# Side-chain swaps in a nanobody against a YbgC/FadM thioesterase

The target is a YbgC/FadM family acyl-CoA thioesterase from Negativicutes: MIAIRDRVRFVETDMMGVVHHANYLRWFEMGRVAYLRAAGVELLDLMAHGVIFPITEVHVKYKNSCTFDDEFEVQTIMIEFSRAKMDFAYKVIRLADGVVLVEGRTRNLFTNQQGKIIRLDACYFDKINALFQQETAKE

The starting nanobody (VHH) is: QLQLVESGGGLVQAGGSMRLSCAASGSVEALVSGWHRQAPGKQRELVAAIEFGITYYDDSVKGRFTISRDNTKNTVYLQMNSLKVEDTAVYYCARVVLLLFNYKLYWGQGTQVTVSS

Folding the sequences together gives this model.
């Protein structure tokens, strides 16, 4: 499990001071990028080599709202990995009280910049797979 | 849609310092911002990256280079200290944004940094 922490910004809230639901998807993205970084894969390097990973499936359960200046933690795990795809699961927790705000899952496919499905090169695959296998072995 | 403009490059003596700036025109919030460099005859390589205050540095520049971001000016900086001749390269700023479930990588035009001995 890879975790990152941040604080709700005013721009992320609606007129009632509650975080707009679309921002949780952006926080999931932060978690995905943090997962890749923990595996030793920088997003800017990956994309400079012509690899992107668009979302093809999203599932989100909204459990509790949060507001400006709440501190939160995004917990990210890889649930399935291959040279063609990444399946992630997410949990967003408010740090002040430990309340689960959102749970989610995404599927990302590896593509080139023209949107064609590709197979991830071994140099990136091996790094990500090492972290995935390490975490799966702990379960 | 998003345009990146680098500034601050030029000629500097070895051991000197230089700051590069990358201003963005556009309203799209970046997921990751950073700098690549390409030395003559070599492949473009990632030098430094920043995402929400979390930084990455290539081993060759750790302790000498500092990346920072000013969100109010939509500008990313690369402070380069203790410059070496090996740091001579074209430096490109780069940003990744999320557009409708896809990632888009934007590049600056590049700025030359030349370190003389």
């Amino acid at each position: 499990m890879i975790a990152i922490r941040d604080r709700v910004r005013f721009v992320e809230t609606d007129m009632m001071g509650v975080v707009h639901h679309a921002n949780y998807l952006r926080w999931f993205e932060m978690g995905r990028v943090a997962y890749l970084r923990a595996a030793g894969v920088e997003l800017l390097d990956l994309m400079a080599h012509g690899v992107i990973f668009p979302i093809t499936e999203v599932h989100v359960k909204y459990k509790n709202s949060c507001t400006f200046d709440d501190e939160f933690e995004v917990q990210t795990i890889m649930i399935e990995f291959s040279r063609a795809k990444m399946d992630f699961a997410y949990k967003v927790i408010r740090l002040a009280d430990g309340v689960v705000l959102v749970e989610g899952r995404t599927r990302n496919l590896f593509t080139n910049q023209q949107g064609k499905i590709i197979r991830l090169d071994a140099c990136y695959f091996d790094k990500i797979n090492a972290l995935f296998q390490q975490e799966t072995a702990k379960e | 849609q998003l345009q990146l403009v680098e500034s601050g490059g030029g000629l500097v003596q070895a051991g000197g310092s230089m700051r590069l700036s990358c201003a963005a025109s556009g309203s799209v919030e970046a997921l990751v911002s950073g700098w690549h460099r390409q030395a003559p005859g070599k492949q473009r390589e990632l030098v430094a990256a920043i995402e929400f205050g979390i930084t990455y540095y290539d081993d060759s520049v750790k302790g000498r280079f500092t990346i920072s971001r000013d969100n109010t000016k939509n500008t990313v900086y690369l402070q380069m200290n203790s410059l070496k001749v090996e740091d001579t390269a074209v430096y490109y700023c780069a940003r990744v944004v999320l557009l409708l479930f896809n990632y888009k990588l934007y590049w600056g035009q590049g700025t030359q940094v030349t370190v003389s001995s």

Residues are numbered sequentially along each chain, not by an antibody scheme. All structures and effects on binding come from computer modelling, with nothing measured.

The site on the target includes a helical stretch bearing E29, M30, V33 and R37, a hydrophobic patch of L43, L44 and M47, and a loop carrying F53, P54 and I55. The nanobody meets it with all three CDRs and some framework residues. Each design is made from the best one so far, called the parent, and compared with it.

## V96Y

Swapping V96 in CDR3 for tyrosine is expected to hurt. The valine nestles against target L43, L44 and M47, whereas the variant cannot be placed reliably on the target. A large ring with a polar tip probably overfills this spot.

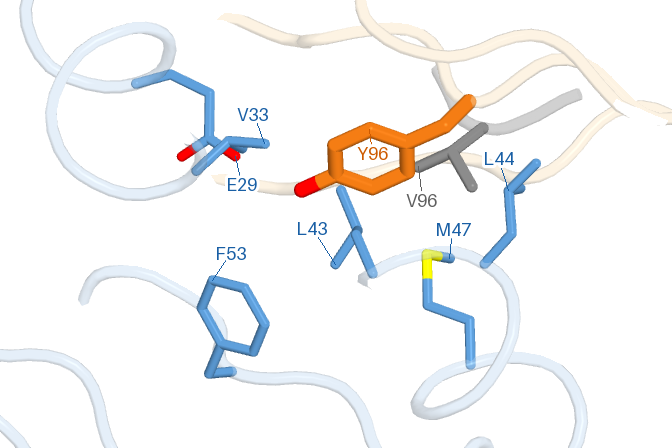
V96Y, with the old side chain in gray, the new one in orange, and target residues including L43, L44 and M47 in blue. Only one of the repeated predictions is pictured each time, with dashes for its possible hydrogen bonds; the description keeps to bonds found in a majority of the models.

## Y56F

Y56F in CDR2 makes little predicted difference, so the parent stays. Either ring lies against target E42, suggesting that the hydroxyl is dispensable. Elsewhere, binder L31 picks up target L43, and binder Y103 loses its hydrogen bond to target E29.

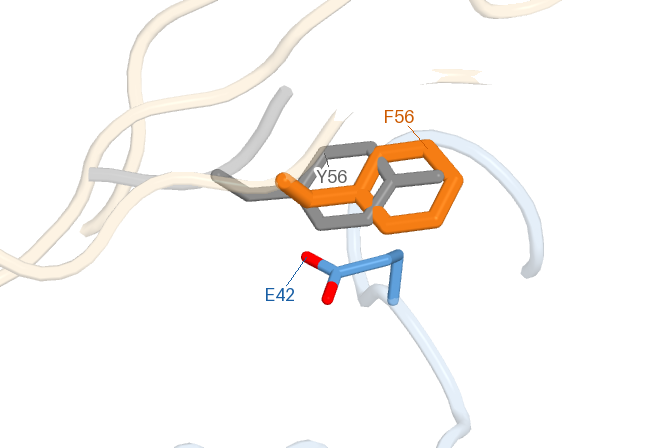
Y56F beside target E42.

## A94Y

The calculation strongly disfavors A94Y, at the base of CDR3. The alanine only grazes target L44, and with tyrosine the model finds no dependable binding arrangement. There may be no room for a ring here.

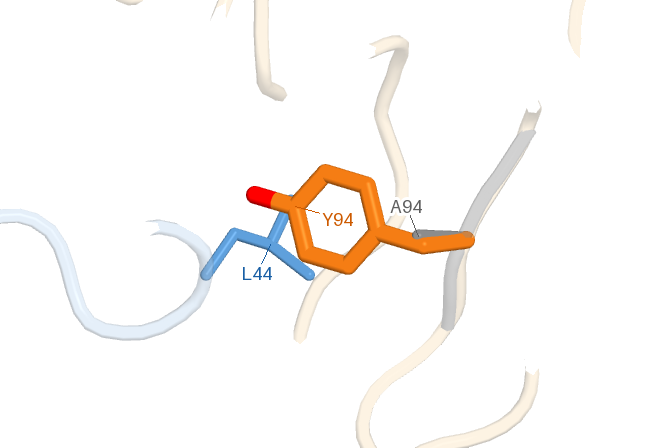
A94Y laid onto the parent's pose, near target L44.

## V96Y+Y103F

The CDR3 pair V96Y+Y103F is disfavored. In the parent, binder Y103 hydrogen-bonds to target E29 and R32 and rests against M47 and F53. Phenylalanine cannot make those bonds, but the variant's placement is uncertain. Since V96Y is disfavored alone, this says little about Y103F.

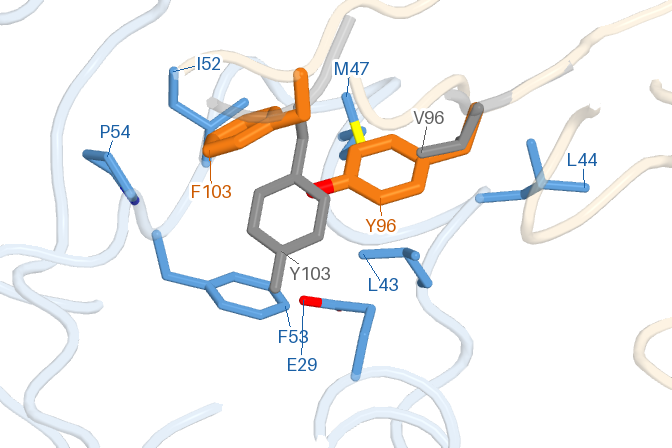
V96Y+Y103F laid onto the parent's pose, with target residues including E29, L43, M47 and F53.

## E51K+Y103V

Combining E51K in CDR2 with Y103V in CDR3 is expected to hurt badly. Binder E51 forms a salt bridge with target R37, which lysine would presumably repel, while valine shortens the reach of position 103. No trustworthy complex emerges, and the two effects cannot be separated.

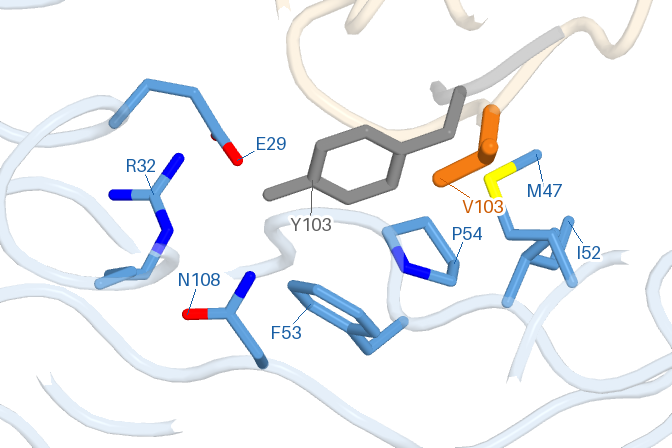
Y103V laid onto the parent's pose, with target residues including E29, R32, M47 and F53.

## L31F

L31F in CDR1 is strongly favored by the calculation and becomes the parent. Leucine touches only target E29, while phenylalanine also reaches M30, V33 and L43. The broad, flat ring appears to cover hydrophobic surface that leucine leaves open. The gain comes even though binder E51 now sits near the like charge of target E42.

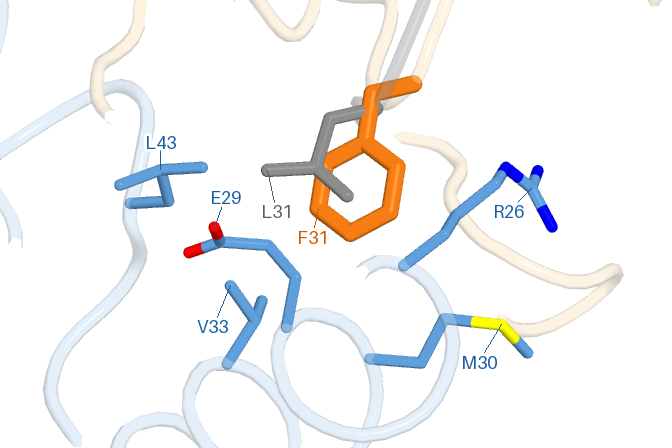
L31F among target R26, E29, M30, V33 and L43.

## I54S

In CDR2, I54S is expected to help, and it joins L31F in the parent. Isoleucine leans on target R37, with a hydrogen bond from its backbone. Serine bonds to R37 through its side chain, and a small hydroxyl plausibly suits this charged neighbor better than a hydrocarbon does. The close approach of binder E51 to target E42 also disappears.

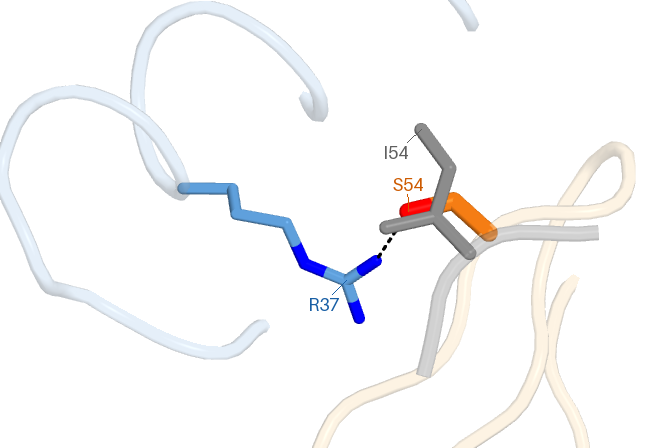
I54S beside target R37.

## S33M+N102V

Together, S33M in CDR1 and N102V in CDR3 are heavily disfavored. In the parent, S33 brushes target L44 and N102 sits against target P54. The variant has no reliable docked structure. Crowding by methionine is one possible cause, but either swap could be responsible.

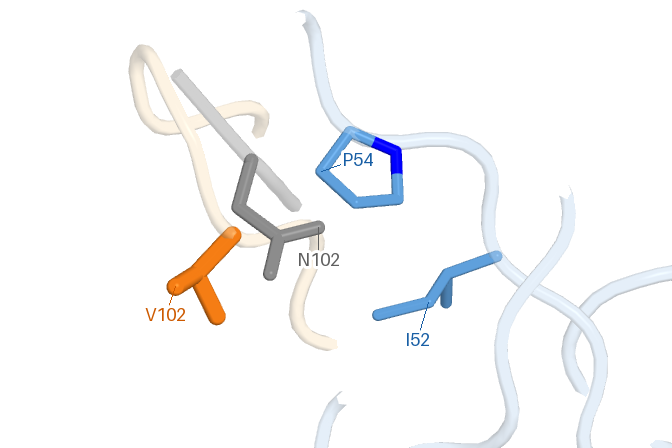
N102V with target I52 and P54.

## F31M

The calculation disfavors F31M in CDR1. Methionine keeps contact with target E29 and M30 but gives up V33 and L43, so a flexible chain seems to fill the space less well than a ring. A new backbone hydrogen bond from binder S54 to target R37 does not make up the difference.

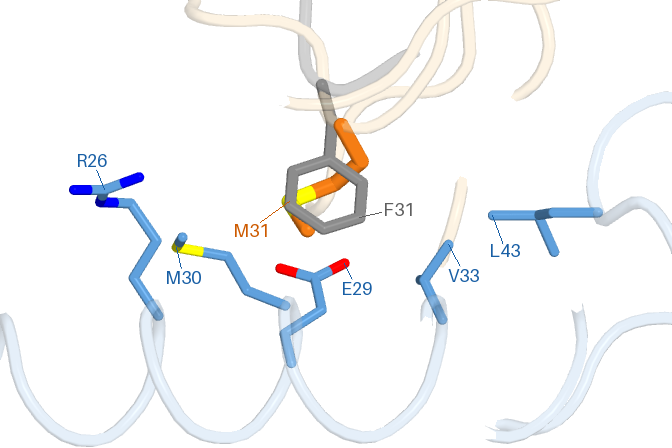
F31M among target R26, E29, M30, V33 and L43.

## F52Y+V96Y

F52Y+V96Y, spanning CDR2 and CDR3, is expected to hurt greatly. Both parent residues meet hydrophobic partners: F52 lies on target M30 and V33, and V96 on the patch around target L44. The model cannot settle on a placement for the variant. V96Y is already suspect, and the share due to F52Y is unknown.

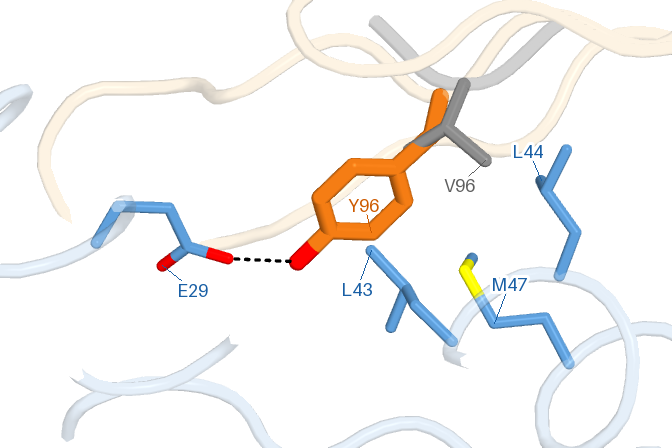
V96Y with target E29, L43, L44 and M47.

## F31Y

F31Y adds a hydroxyl to the CDR1 ring and is strongly disfavored. Tyrosine keeps all of phenylalanine's packing partners and adds hydrogen bonds to the backbone of target E29 and M30, while binder F52 gains target R9. These contacts do not explain the result. Burying a hydroxyl may cost more than the new bonds return.

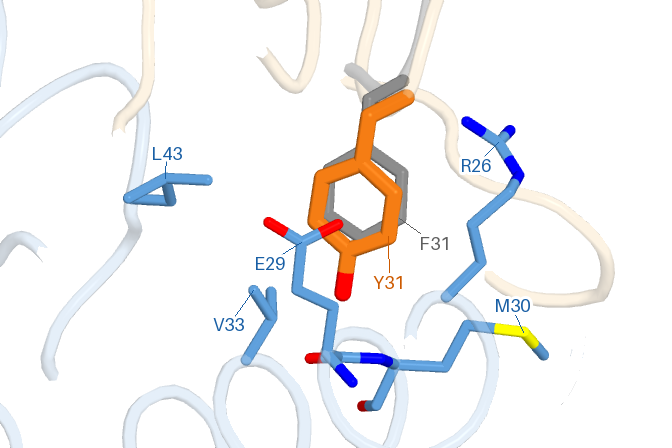
F31Y among target R26, E29, M30, V33 and L43.

## F52I

Replacing F52 in CDR2 with isoleucine is expected to hurt. The ring covers target M30 and V33, whereas isoleucine only skims D6 and R26. The lost hydrophobic packing is the likely reason.

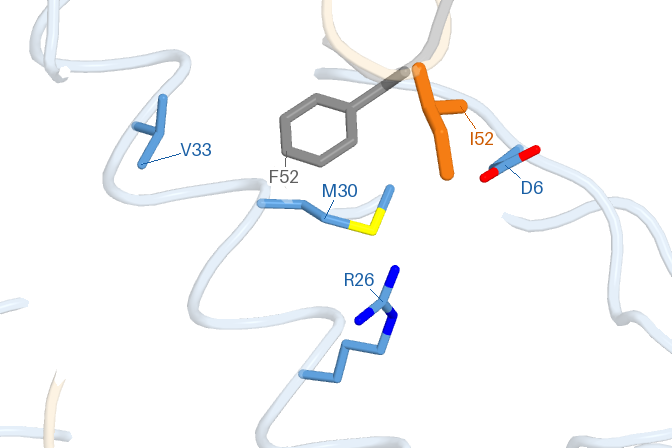
F52I with target D6, R26, M30 and V33.

## G34I+Y103F

The calculation strongly disfavors G34I in CDR1 paired with Y103F in CDR3. Binder G34 lies at the edge of contact with target L44, and isoleucine adds bulk where there was no side chain. Y103F removes the hydroxyl that bonds to target E29. The variant yields no credible complex, and neither swap can be singled out.

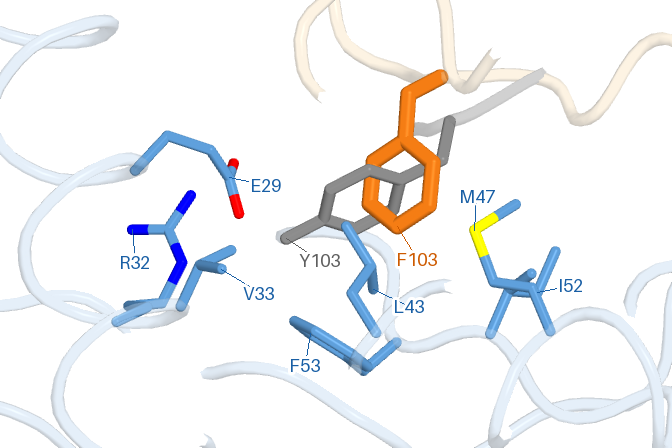
Y103F laid onto the parent's pose, with target residues including E29, L43, M47 and F53.

## A94F

At the base of CDR3, A94F is expected to hurt severely. Alanine's light touch on target L44 again gives way to an uncertain placement. Phenylalanine fares like tyrosine here, which points to ring size rather than the hydroxyl.

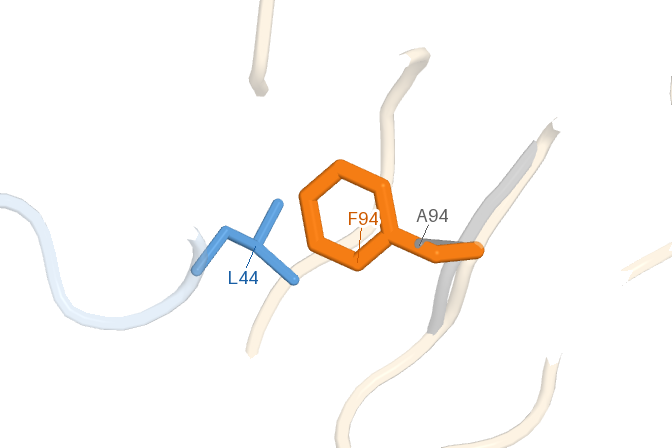
A94F laid onto the parent's pose, near target L44.

## F31I

F31I in CDR1 is disfavored. Isoleucine holds on to target E29 and V33 but misses M30 and L43, and binder Y103 shifts its hydrogen bond from target E29 to R32. Like leucine and methionine, isoleucine seems to cover too little of this surface.

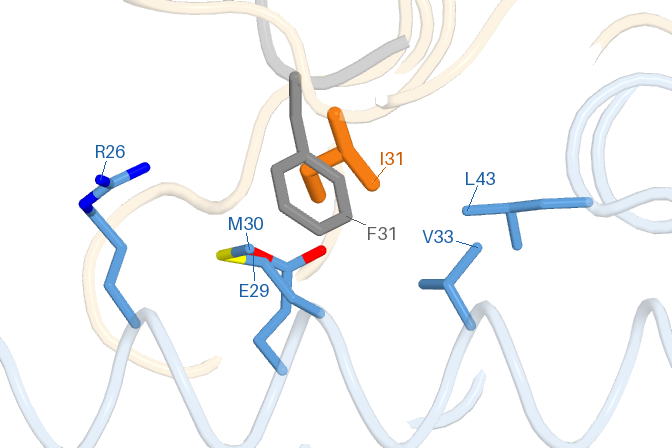
F31I among target R26, E29, M30, V33 and L43.

## E51D+Y103L

E51D in CDR2 with Y103L in CDR3 is expected to help, and both swaps pass into the parent. Aspartate keeps the salt bridge to target R37 without glutamate's packing against it. Leucine loses the hydrogen bond to target E29 but still lies against E29, L43, M47 and F53. That bond thus looks dispensable in this pairing, although the contacts do not reveal why the design improves or which swap deserves credit.

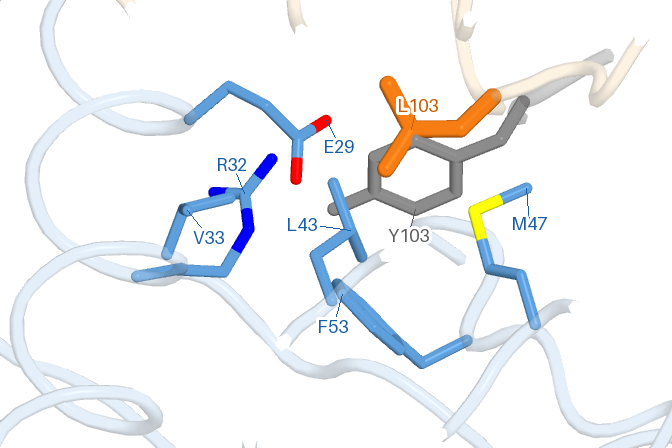
Y103L with target residues including E29, L43, M47 and F53.

## S33G

S33G in CDR1 comes out about neutral in the calculation and is not kept. Glycine, like serine, scarcely reaches target L44. Changes elsewhere appear to cancel: binder F31 trades target V33 for R26, binder A94 replaces V96 against target L44, binder S54 gains a backbone hydrogen bond to target R37, and binder F52 loses target I4.

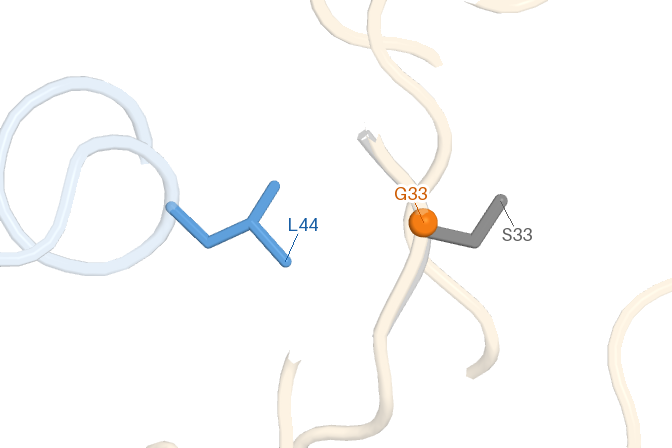
S33G near target L44.

## L31F+E51D+I54S+Y103L

The best design carries these four swaps. It is strongly favored over the start, and its interface is modelled with confidence.

Its sequence is: QLQLVESGGGLVQAGGSMRLSCAASGSVEAFVSGWHRQAPGKQRELVAAIDFGSTYYDDSVKGRFTISRDNTKNTVYLQMNSLKVEDTAVYYCARVVLLLFNLKLYWGQGTQVTVSS

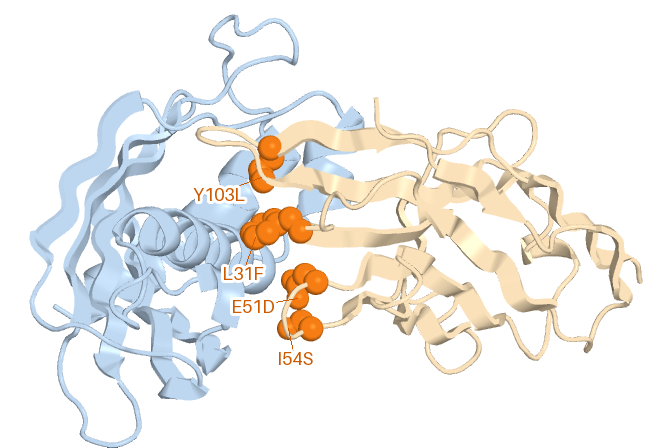
The whole complex, with the target in pale blue, the binder in pale orange and the side chains changed by L31F+E51D+I54S+Y103L as orange spheres.

## What this target wants from a binder

The predictions favor nonpolar rings over target M30 and V33. Phenylalanine at binder position 31 gives the clearest gain, outranking leucine, methionine, isoleucine and tyrosine, and it also outranks isoleucine at 52. Near target R37, they favor polar partners: an acid at binder position 51 and a small hydrogen-bonding serine at 54.

Against target L43, L44, M47 and F53, the favored design uses modestly sized aliphatic side chains, namely binder V32, V96, L103 and L105. It also keeps a salt bridge from binder E29 to target R9, a backbone hydrogen bond from binder F101 to target I55, and framework packing through binder H36, L46 and W107, though no swap tests these contacts.

The calculation argues against tyrosine at binder positions 31 and 96, and against phenylalanine or tyrosine at 94. Bulk at 33 or 34 and a positive charge at 51 also look risky, but that evidence comes only from paired swaps.